# Fitting a nanobody to the helical face of a YlxP-like protein

The surface this nanobody covered, on a YlxP-like protein from Chloroflexota, was mostly one exposed helix rich in charged side chains. A strand bearing a tyrosine lay on one side, and a glutamate and a phenylalanine from another helix lay on the other.

Target sequence: MFVATCVITLELEGVRSLKEKRSIVKSVITRLQREFNLSVAEVDRQDAWGTAVIGLAAVGNDKAHLHRLLEKSVAWVESQRPDAPIADYSIEFL

Starting nanobody: EVQLVESGGGLVQAGGSLRLSCAASGFKNRFDLRYWYRQAPGKEREWVAAIGFTGAASYADSVKGRFTISRDNSKNTVYLQMNSLKPEDTAVYYCNVLVLVRGTIFEDYWGQGTQVTVSS

In silico complex, binder last:
Amino acid sequence: MFVATCVITLELEGVRSLKEKRSIVKSVITRLQREFNLSVAEVDRQDAWGTAVIGLAAVGNDKAHLHRLLEKSVAWVESQRPDAPIADYSIEFL
Amino acid sequence: EVQLVESGGGLVQAGGSLRLSCAASGFKNRFDLRYWYRQAPGKEREWVAAIGFTGAASYADSVKGRFTISRDNSKNTVYLQMNSLKPEDTAVYYCNVLVLVRGTIFEDYWGQGTQVTVSS
């Protein structure tokens, strides 16, 4: 059994309120959960308007499959949200 | 049309080093994901290393600390620096690219492979 995690940092251009940030973050999280069947949450910097830190996790029996799943989800987020570009991301196995 | 050409394989003694290259053509997608896989005779193809579009790198446990993946976007080329080579690293090494086409649809491209042989 393998568990993979991914942490994505988003830059939130033009965001001027915490309410506006929460709307964007909720949309990203909900779509990741639906499209990729991942465990997803905001995991840091909840008090910052201009950035969001999203955590992803998946469980499986094949490291390569898990790695590809997480990389696909990251590429998909970047393609869908040009208003919230990815500043950085990292993938780790527990 | 996407094409991948691996180079840099060869015969090397244990403890030696090699640098593999994978030159890509036919796409300029900054959302592409680049991989190295390897397949030893009689074994299943296994993942070795990956590098994402931001430069984030990941490695299989068997090569961590010895291999380094990198990319040069100006040359559309991915490298695998292999240090402290062991006989068990002997395999055909394959370059693999995932390209997001539309929605959640990815296309998967493979090179022909380059042979790495590590003698004891």
């Amino acid at each position: 059994m393998f568990v993979a995690t991914c942490v994505i940092t988003l830059e939130l251009e033009g965001v001027r309120s915490l309410k506006e940030k929460r709307s964007i973050v909720k949309s990203v999280i909900t779509r990741l959960q639906r499209e990729f069947n991942l465990s997803v949450a905001e995991v840091d910097r909840q008090d910052a308007w201009g950035t969001a830190v999203i955590g992803l996790a998946a469980v499986g029996n094949d490291k390569a499959h898990l790695h590809r799943l997480l990389e696909k989800s990251v590429a998909w987020v970047e393609s869908q949200r040009p208003d919230a570009p990815i500043a950085d991301y990292s993938i780790e196995f527990l | 049309e996407v094409q991948l050409v691996e180079s840099g394989g060869g015969l090397v003694q244990a403890g030696g080093s090699l640098r593999l290259s994978c030159a890509a053509s036919g796409f300029k997608n900054r959302f592409d994901l680049r991989y190295w896989y390897r397949q030893a005779p009689g074994k299943e193809r296994e993942w070795v290393a990956a590098i994402g579009f931001t430069g984030a790198a990941s490695y299989a446990d068997s090569v961590k600390g010895r291999f380094t993946i990198s990319r040069d976007n100006s040359k559309n080329t991915v490298y695998l620096q292999m240090n402290s080579l062991k006989p068990e690293d002997t395999a055909v090494y394959y370059c693999n690219v995932l390209v997001l086409v539309r929605g959640t649809i990815f296309e998967d491209y493979w090179g022909q492979g380059t042979q790495v042989t590590v003698s004891s």

Every structure and effect described here came from a computer prediction of the interface, not from measurement. Residues are numbered sequentially along each chain, without an antibody numbering scheme. Each step was made on the current lead, meaning the best design up to that point, and compared with it.

## The aromatic edge and the central helix

Step 1 was T104S, in CDR3, where the binder's Thr104 rested against target Glu35, Phe36 and Trp76. The change was predicted to be harmless but no improvement, and was not kept. Serine exchanged those contacts for a hydrogen bond to Glu35, apparently an even trade.

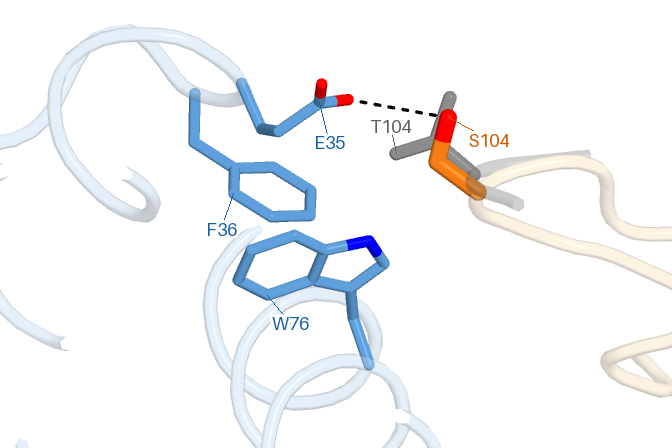
T104S beside target Glu35, Phe36 and Trp76, with the old side chain gray, the new one orange and target residues blue. In every panel, a dashed line is a polar contact in that particular model; the discussion ignores those that don't recur across predictions.

Step 2 combined L33Y, S58L and N96Q, one in each CDR. Binder Leu33 had touched target Glu71, while binder Ser58 and Asn96 had hydrogen-bonded to target His67 and Arg68, respectively. Computed binding went down, and the set was dropped. The variant could not be placed reliably. Three larger side chains may have crowded the helix, but none could be blamed individually.

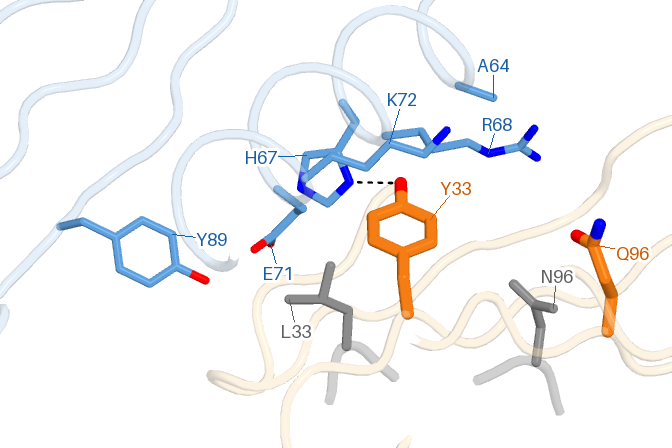
L33Y and N96Q near target His67, Arg68, Glu71 and Lys72.

Step 3 brought N29S, F53Y and T104V. Asn29 in CDR1 had no consistent partner, Phe53 in CDR2 lay against target Val74, Ala75, Glu78 and Tyr89, and Thr104 sat as before. Computed binding held level, so the current lead stayed. The new tyrosine touched Val74 and hydrogen-bonded to Glu78, perhaps offsetting the lost packing. Valine kept the contacts of the similarly shaped threonine, and binder Ser29 remained unengaged.

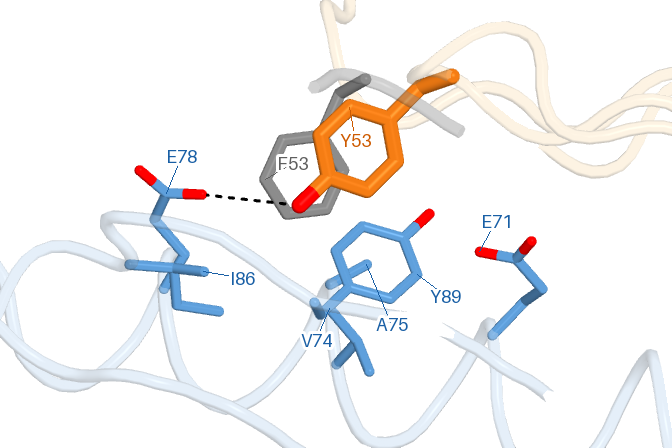
F53Y among target Val74, Ala75, Glu78 and Tyr89.

In step 4, L33F replaced the CDR1 leucine next to target Glu71. This was predicted to make no real difference and was left behind. The ring reached target Ala75 as well as Glu71, binder Tyr35 gained a hydrogen bond to Glu71, and binder Leu100 met Ala75. There seemed to be room for a ring, though the extra contacts brought no gain.

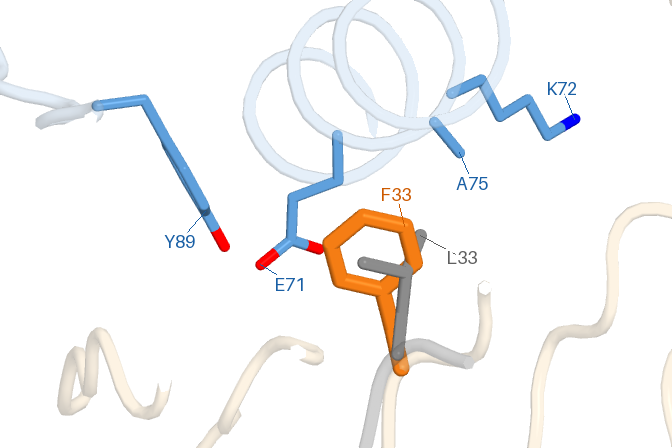
L33F with target Glu71, Lys72, Ala75 and Tyr89.

Step 5 tried A50T, L98Y and F106I. Ala50 in CDR2 only grazed target His67. In CDR3, Leu98 leaned on target Arg68 and Lys72, and Phe106 on target Lys72 and Ala75. The combination was predicted to be harmful and was discarded. No dependable binding geometry emerged, so contacts could not explain the loss.

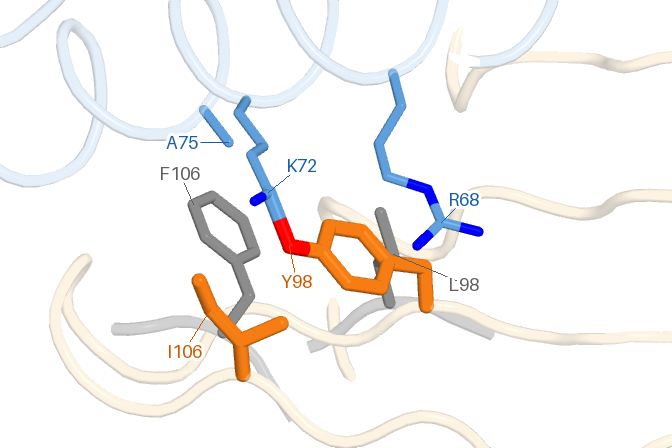
L98Y and F106I facing target Arg68, Lys72 and Ala75.

## The helix charges and the flanking loops

Step 6 paired G52T with L98D. Gly52 in CDR2 made only glancing contact with target Glu71 and Tyr89, and binder Leu98 still lay over target Arg68 and Lys72. Computed binding went up, making this the current lead.

Binder Thr52 hydrogen-bonded to target Glu78 and touched Tyr89, while binder Asp98 formed a salt bridge with Arg68. The nanobody also shifted: its Thr54 gained a hydrogen bond to Glu78 and its Tyr35 met Glu71, while its Trp47 left target Ala64 and its Phe53 left target Val74 and Ala75. Giving exposed charges polar partners probably outweighed the lost hydrophobic contact, although neither change was tested alone.

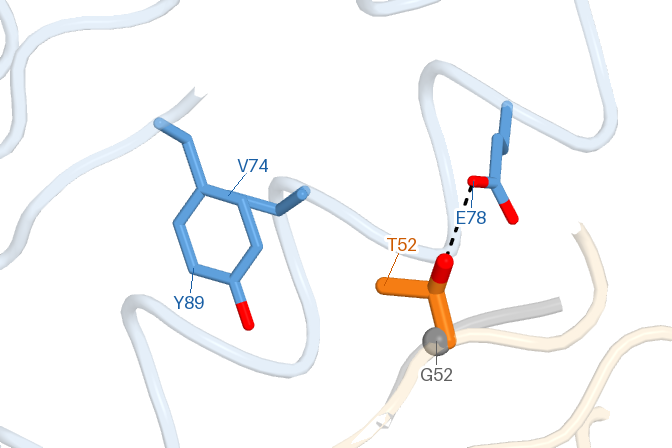
G52T near target Val74, Glu78 and Tyr89, with the earlier binder superimposed on the variant's pose.

Step 7 repeated T104S, with the binder's threonine again against target Glu35, Phe36 and Trp76. This time it was predicted to be helpful and was carried forward. Serine hydrogen-bonded to Glu35 as in step 1, but now also stayed snug against Glu35 and Phe36. The shifted pose may have let it make the bond without surrendering as much packing.

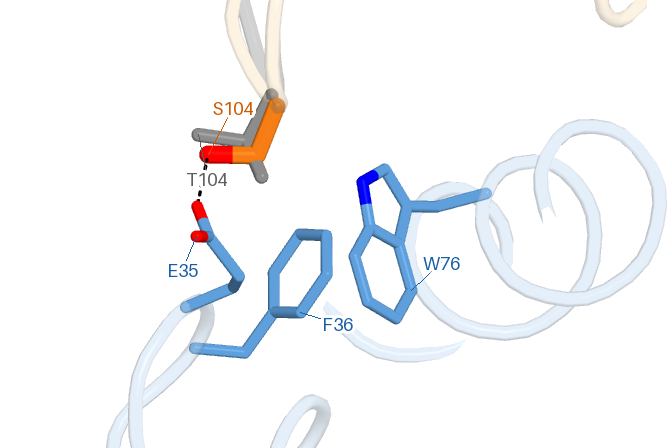
T104S alongside target Glu35, Phe36 and Trp76.

Step 8, D32N, altered a CDR1 aspartate with no lasting target contact. Computed binding went down sharply, and binder Asp32 was retained. The variant had no trustworthy pose to inspect. Because asparagine is nearly the same size but neutral, the charge may have supported the loop's shape.

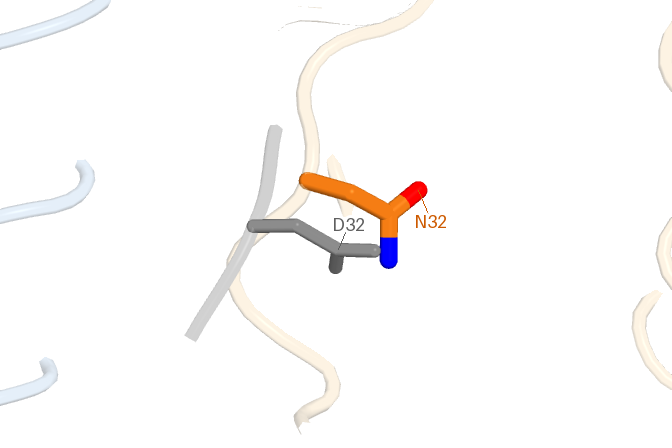
D32N in the binder, with no target residue close enough to show.

## CDR2 and the strand beside the helix

Step 9 made Y35D, T54V and S58N together. Binder Tyr35 covered target Arg68 and Glu71, and binder Thr54 held target Glu78 through backbone and side-chain hydrogen bonds. Binder Ser58 by now hydrogen-bonded to target Glu71 and Tyr89. The set was predicted to be very harmful and was rejected. No convincing complex was modelled. Losing an aromatic ring and putting an acid near Glu71 were plausible causes, as was losing the CDR2 hydroxyls.

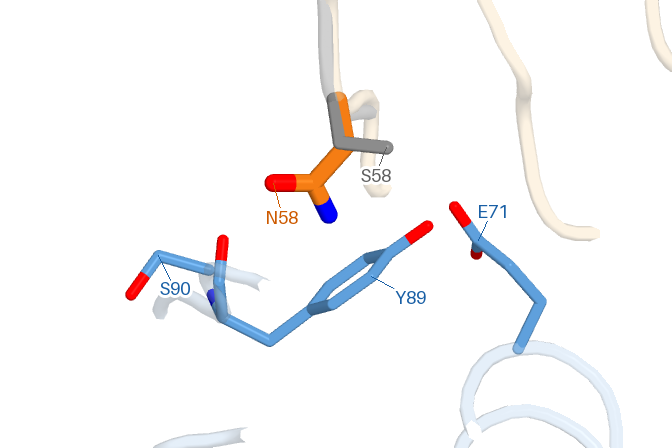
S58N with target Glu71, Tyr89 and Ser90, the variant superimposed on the earlier design's pose.

Step 10 introduced F53H, T54N and S104L. The binder's Phe53 and Thr54 both made backbone hydrogen bonds to target Glu78, and its Ser104 bonded to target Glu35. Computed binding fell, leaving the current lead in place. The backbone bonds survived, but the side-chain bond from position 54 did not. Leucine touched target Glu35, Phe36 and Trp76 without a hydrogen bond, and binder Phe31 met Glu78. The added packing may not have repaid the combined polar losses.

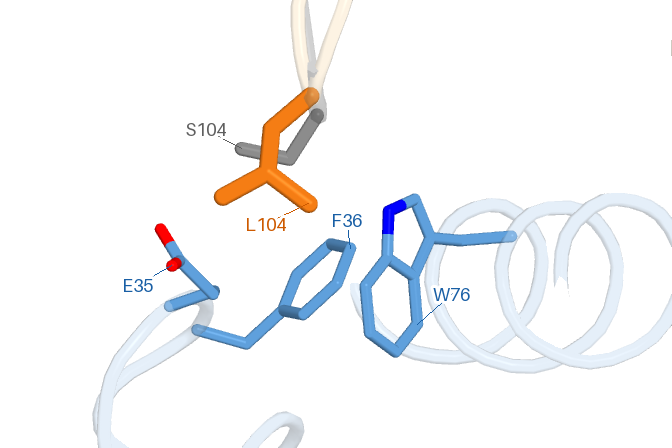
S104L next to target Glu35, Phe36 and Trp76.

Step 11 tested S58N alone, replacing the serine bonded to target Glu71 and Tyr89. It was predicted to be harmful and was not adopted. Asparagine touched Tyr89 but made neither hydrogen bond. Binder Thr54 also lost its backbone bond to target Glu78, although binder Leu100 reached target Trp76. In this setting, the longer side chain seemed to disturb how CDR2 sat.

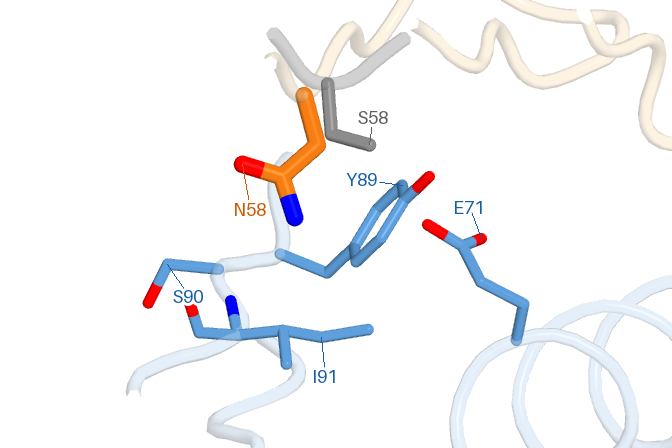
S58N beside target Glu71, Tyr89, Ser90 and Ile91.

With A57T, step 12 enlarged a CDR2 alanine that just brushed target Tyr89. Computed binding went down, so the current lead stood. Threonine hardly engaged Tyr89 either, but the backbone bond from binder Thr54 to target Glu78 again disappeared, suggesting an indirect effect through the loop.

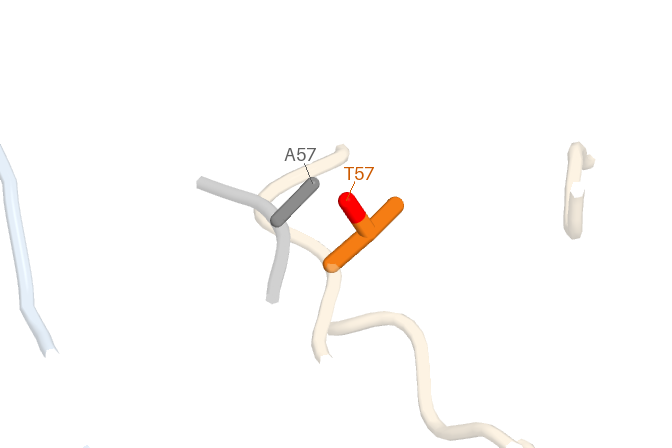
A57T in the binder, with no target residue near enough to draw.

## Around Arg68

Step 13, D108S, removed a CDR3 aspartate that formed a salt bridge with target Arg68. The swap was predicted to be harmless, without enough benefit to be kept. Serine hydrogen-bonded to Arg68 instead, and binder Ser104 gained contact with target Trp76. With binder Asp98 available to that arginine, a second acid was perhaps dispensable.

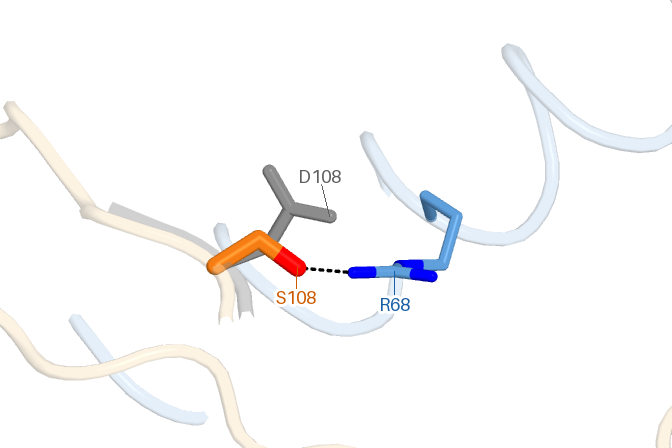
D108S and target Arg68.

Step 14 was R34M, at a CDR1 position with no regular target partner. Computed binding rose, and the variant became the current lead. Methionine found no partner either, but neighbouring binder Tyr35 gained a hydrogen bond to target Arg68. Binder Leu100 met target Trp76, and binder Arg30 replaced Phe31 against target Ser79. The benefit was probably indirect, arising from how the loops settled.

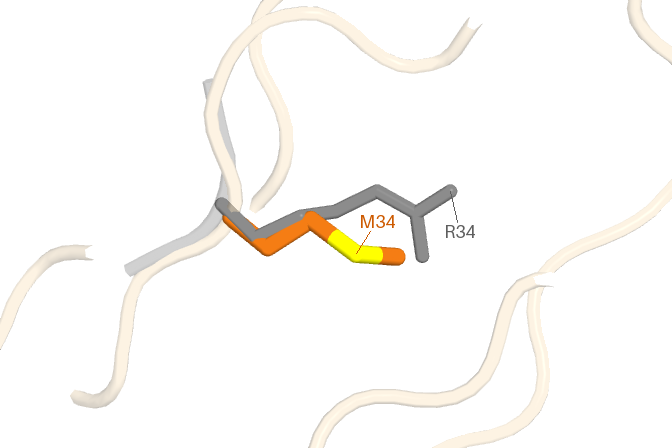
R34M in the binder, with no target residue within drawing range.

## Both flanks of the helix

Step 15 combined T54G, A57T and G103S. Binder Thr54 bonded to target Glu78, binder Ala57 skimmed target Tyr89, and Gly103 in CDR3 made a backbone hydrogen bond to target Trp76. Together they were predicted to be helpful, and all were kept.

Binder Gly54 retained only the backbone bond to Glu78, and Thr57 remained marginal. Binder Ser103 kept the Trp76 bond and added one to target Glu35. That new bond may have helped, and glycine's flexibility may have accommodated the threonine disfavored in step 12, but the contributions could not be separated.

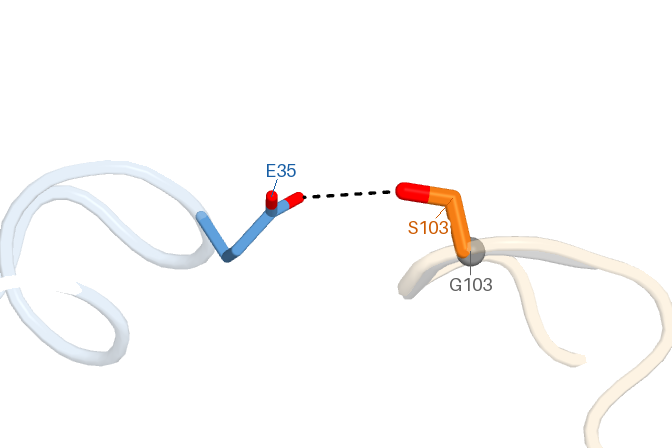
G103S beside target Glu35.

Step 16 made F31I, S58N and V99I. Neither Phe31 in CDR1 nor Val99 in CDR3 had a persistent target contact, while binder Ser58 bonded to target Glu71 and Tyr89. Computed binding went up, and the set was adopted. Neither isoleucine engaged the target steadily. Binder Asn58 touched Tyr89 and, unlike in step 11, hydrogen-bonded to Glu71. The remodelled CDR2 may have suited asparagine better, or the isoleucines may have helped indirectly.

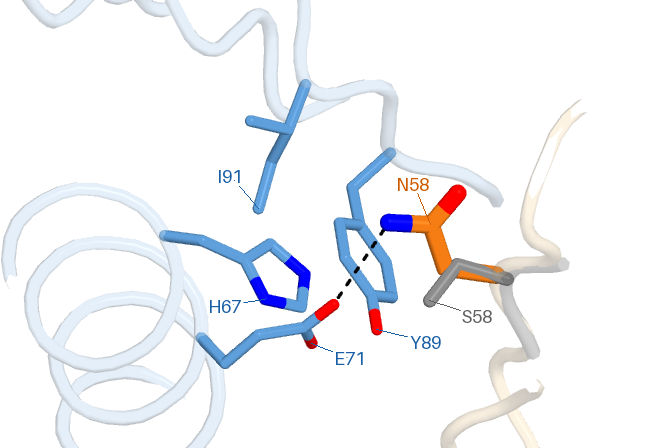
S58N among target His67, Glu71, Tyr89 and Ile91.

## The whole interface

The step 16 design was the best overall, with a confidently modelled interface and predicted binding far above the start. It carried F31I, R34M, G52T, T54G, A57T, S58N, L98D, V99I, G103S and T104S.

Final nanobody: EVQLVESGGGLVQAGGSLRLSCAASGFKNRIDLMYWYRQAPGKEREWVAAITFGGATNYADSVKGRFTISRDNSKNTVYLQMNSLKPEDTAVYYCNVDILVRSSIFEDYWGQGTQVTVSS

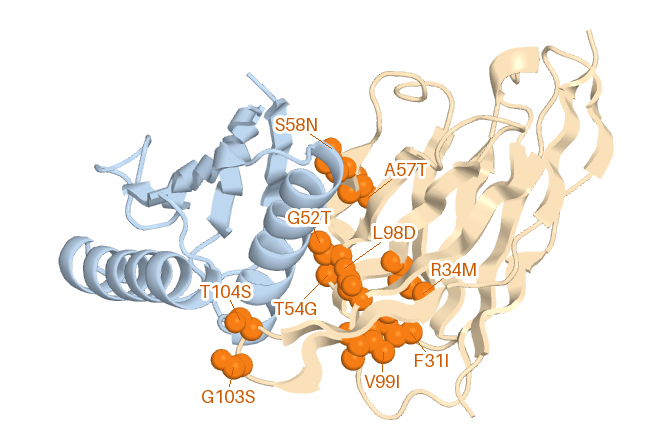
The whole final complex, with the target pale blue, the binder pale orange and side chains that differ from the start as orange spheres.

The predictions favored polar partners for the target's exposed charges. Target Arg68 was met by an acid at binder position 98 and by hydrogen bonds from binder Tyr35, Tyr37 and Asn96. Target Glu78 was held by the hydroxyl of binder Thr52 and the backbone at 53 and 54. Small hydroxyl side chains at binder 103 and 104 suited target Glu35, and position 58 did best when its serine or asparagine could hydrogen-bond to target Glu71.

Nonpolar contacts surrounded these bonds. The binder's Leu33, Trp47, Leu100 and Phe106 lay along the central helix, and its Ala56 sat against target Ile86 and Tyr89.

The predictions argued against neutralizing binder Asp32, against CDR2 changes that cost the backbone bond from position 54 to Glu78, and, less certainly, against replacing binder Tyr35 or enlarging several helix-facing residues at once. They also favored retesting changes after the surroundings had moved, since T104S, A57T and S58N were each passed over before entering the best design.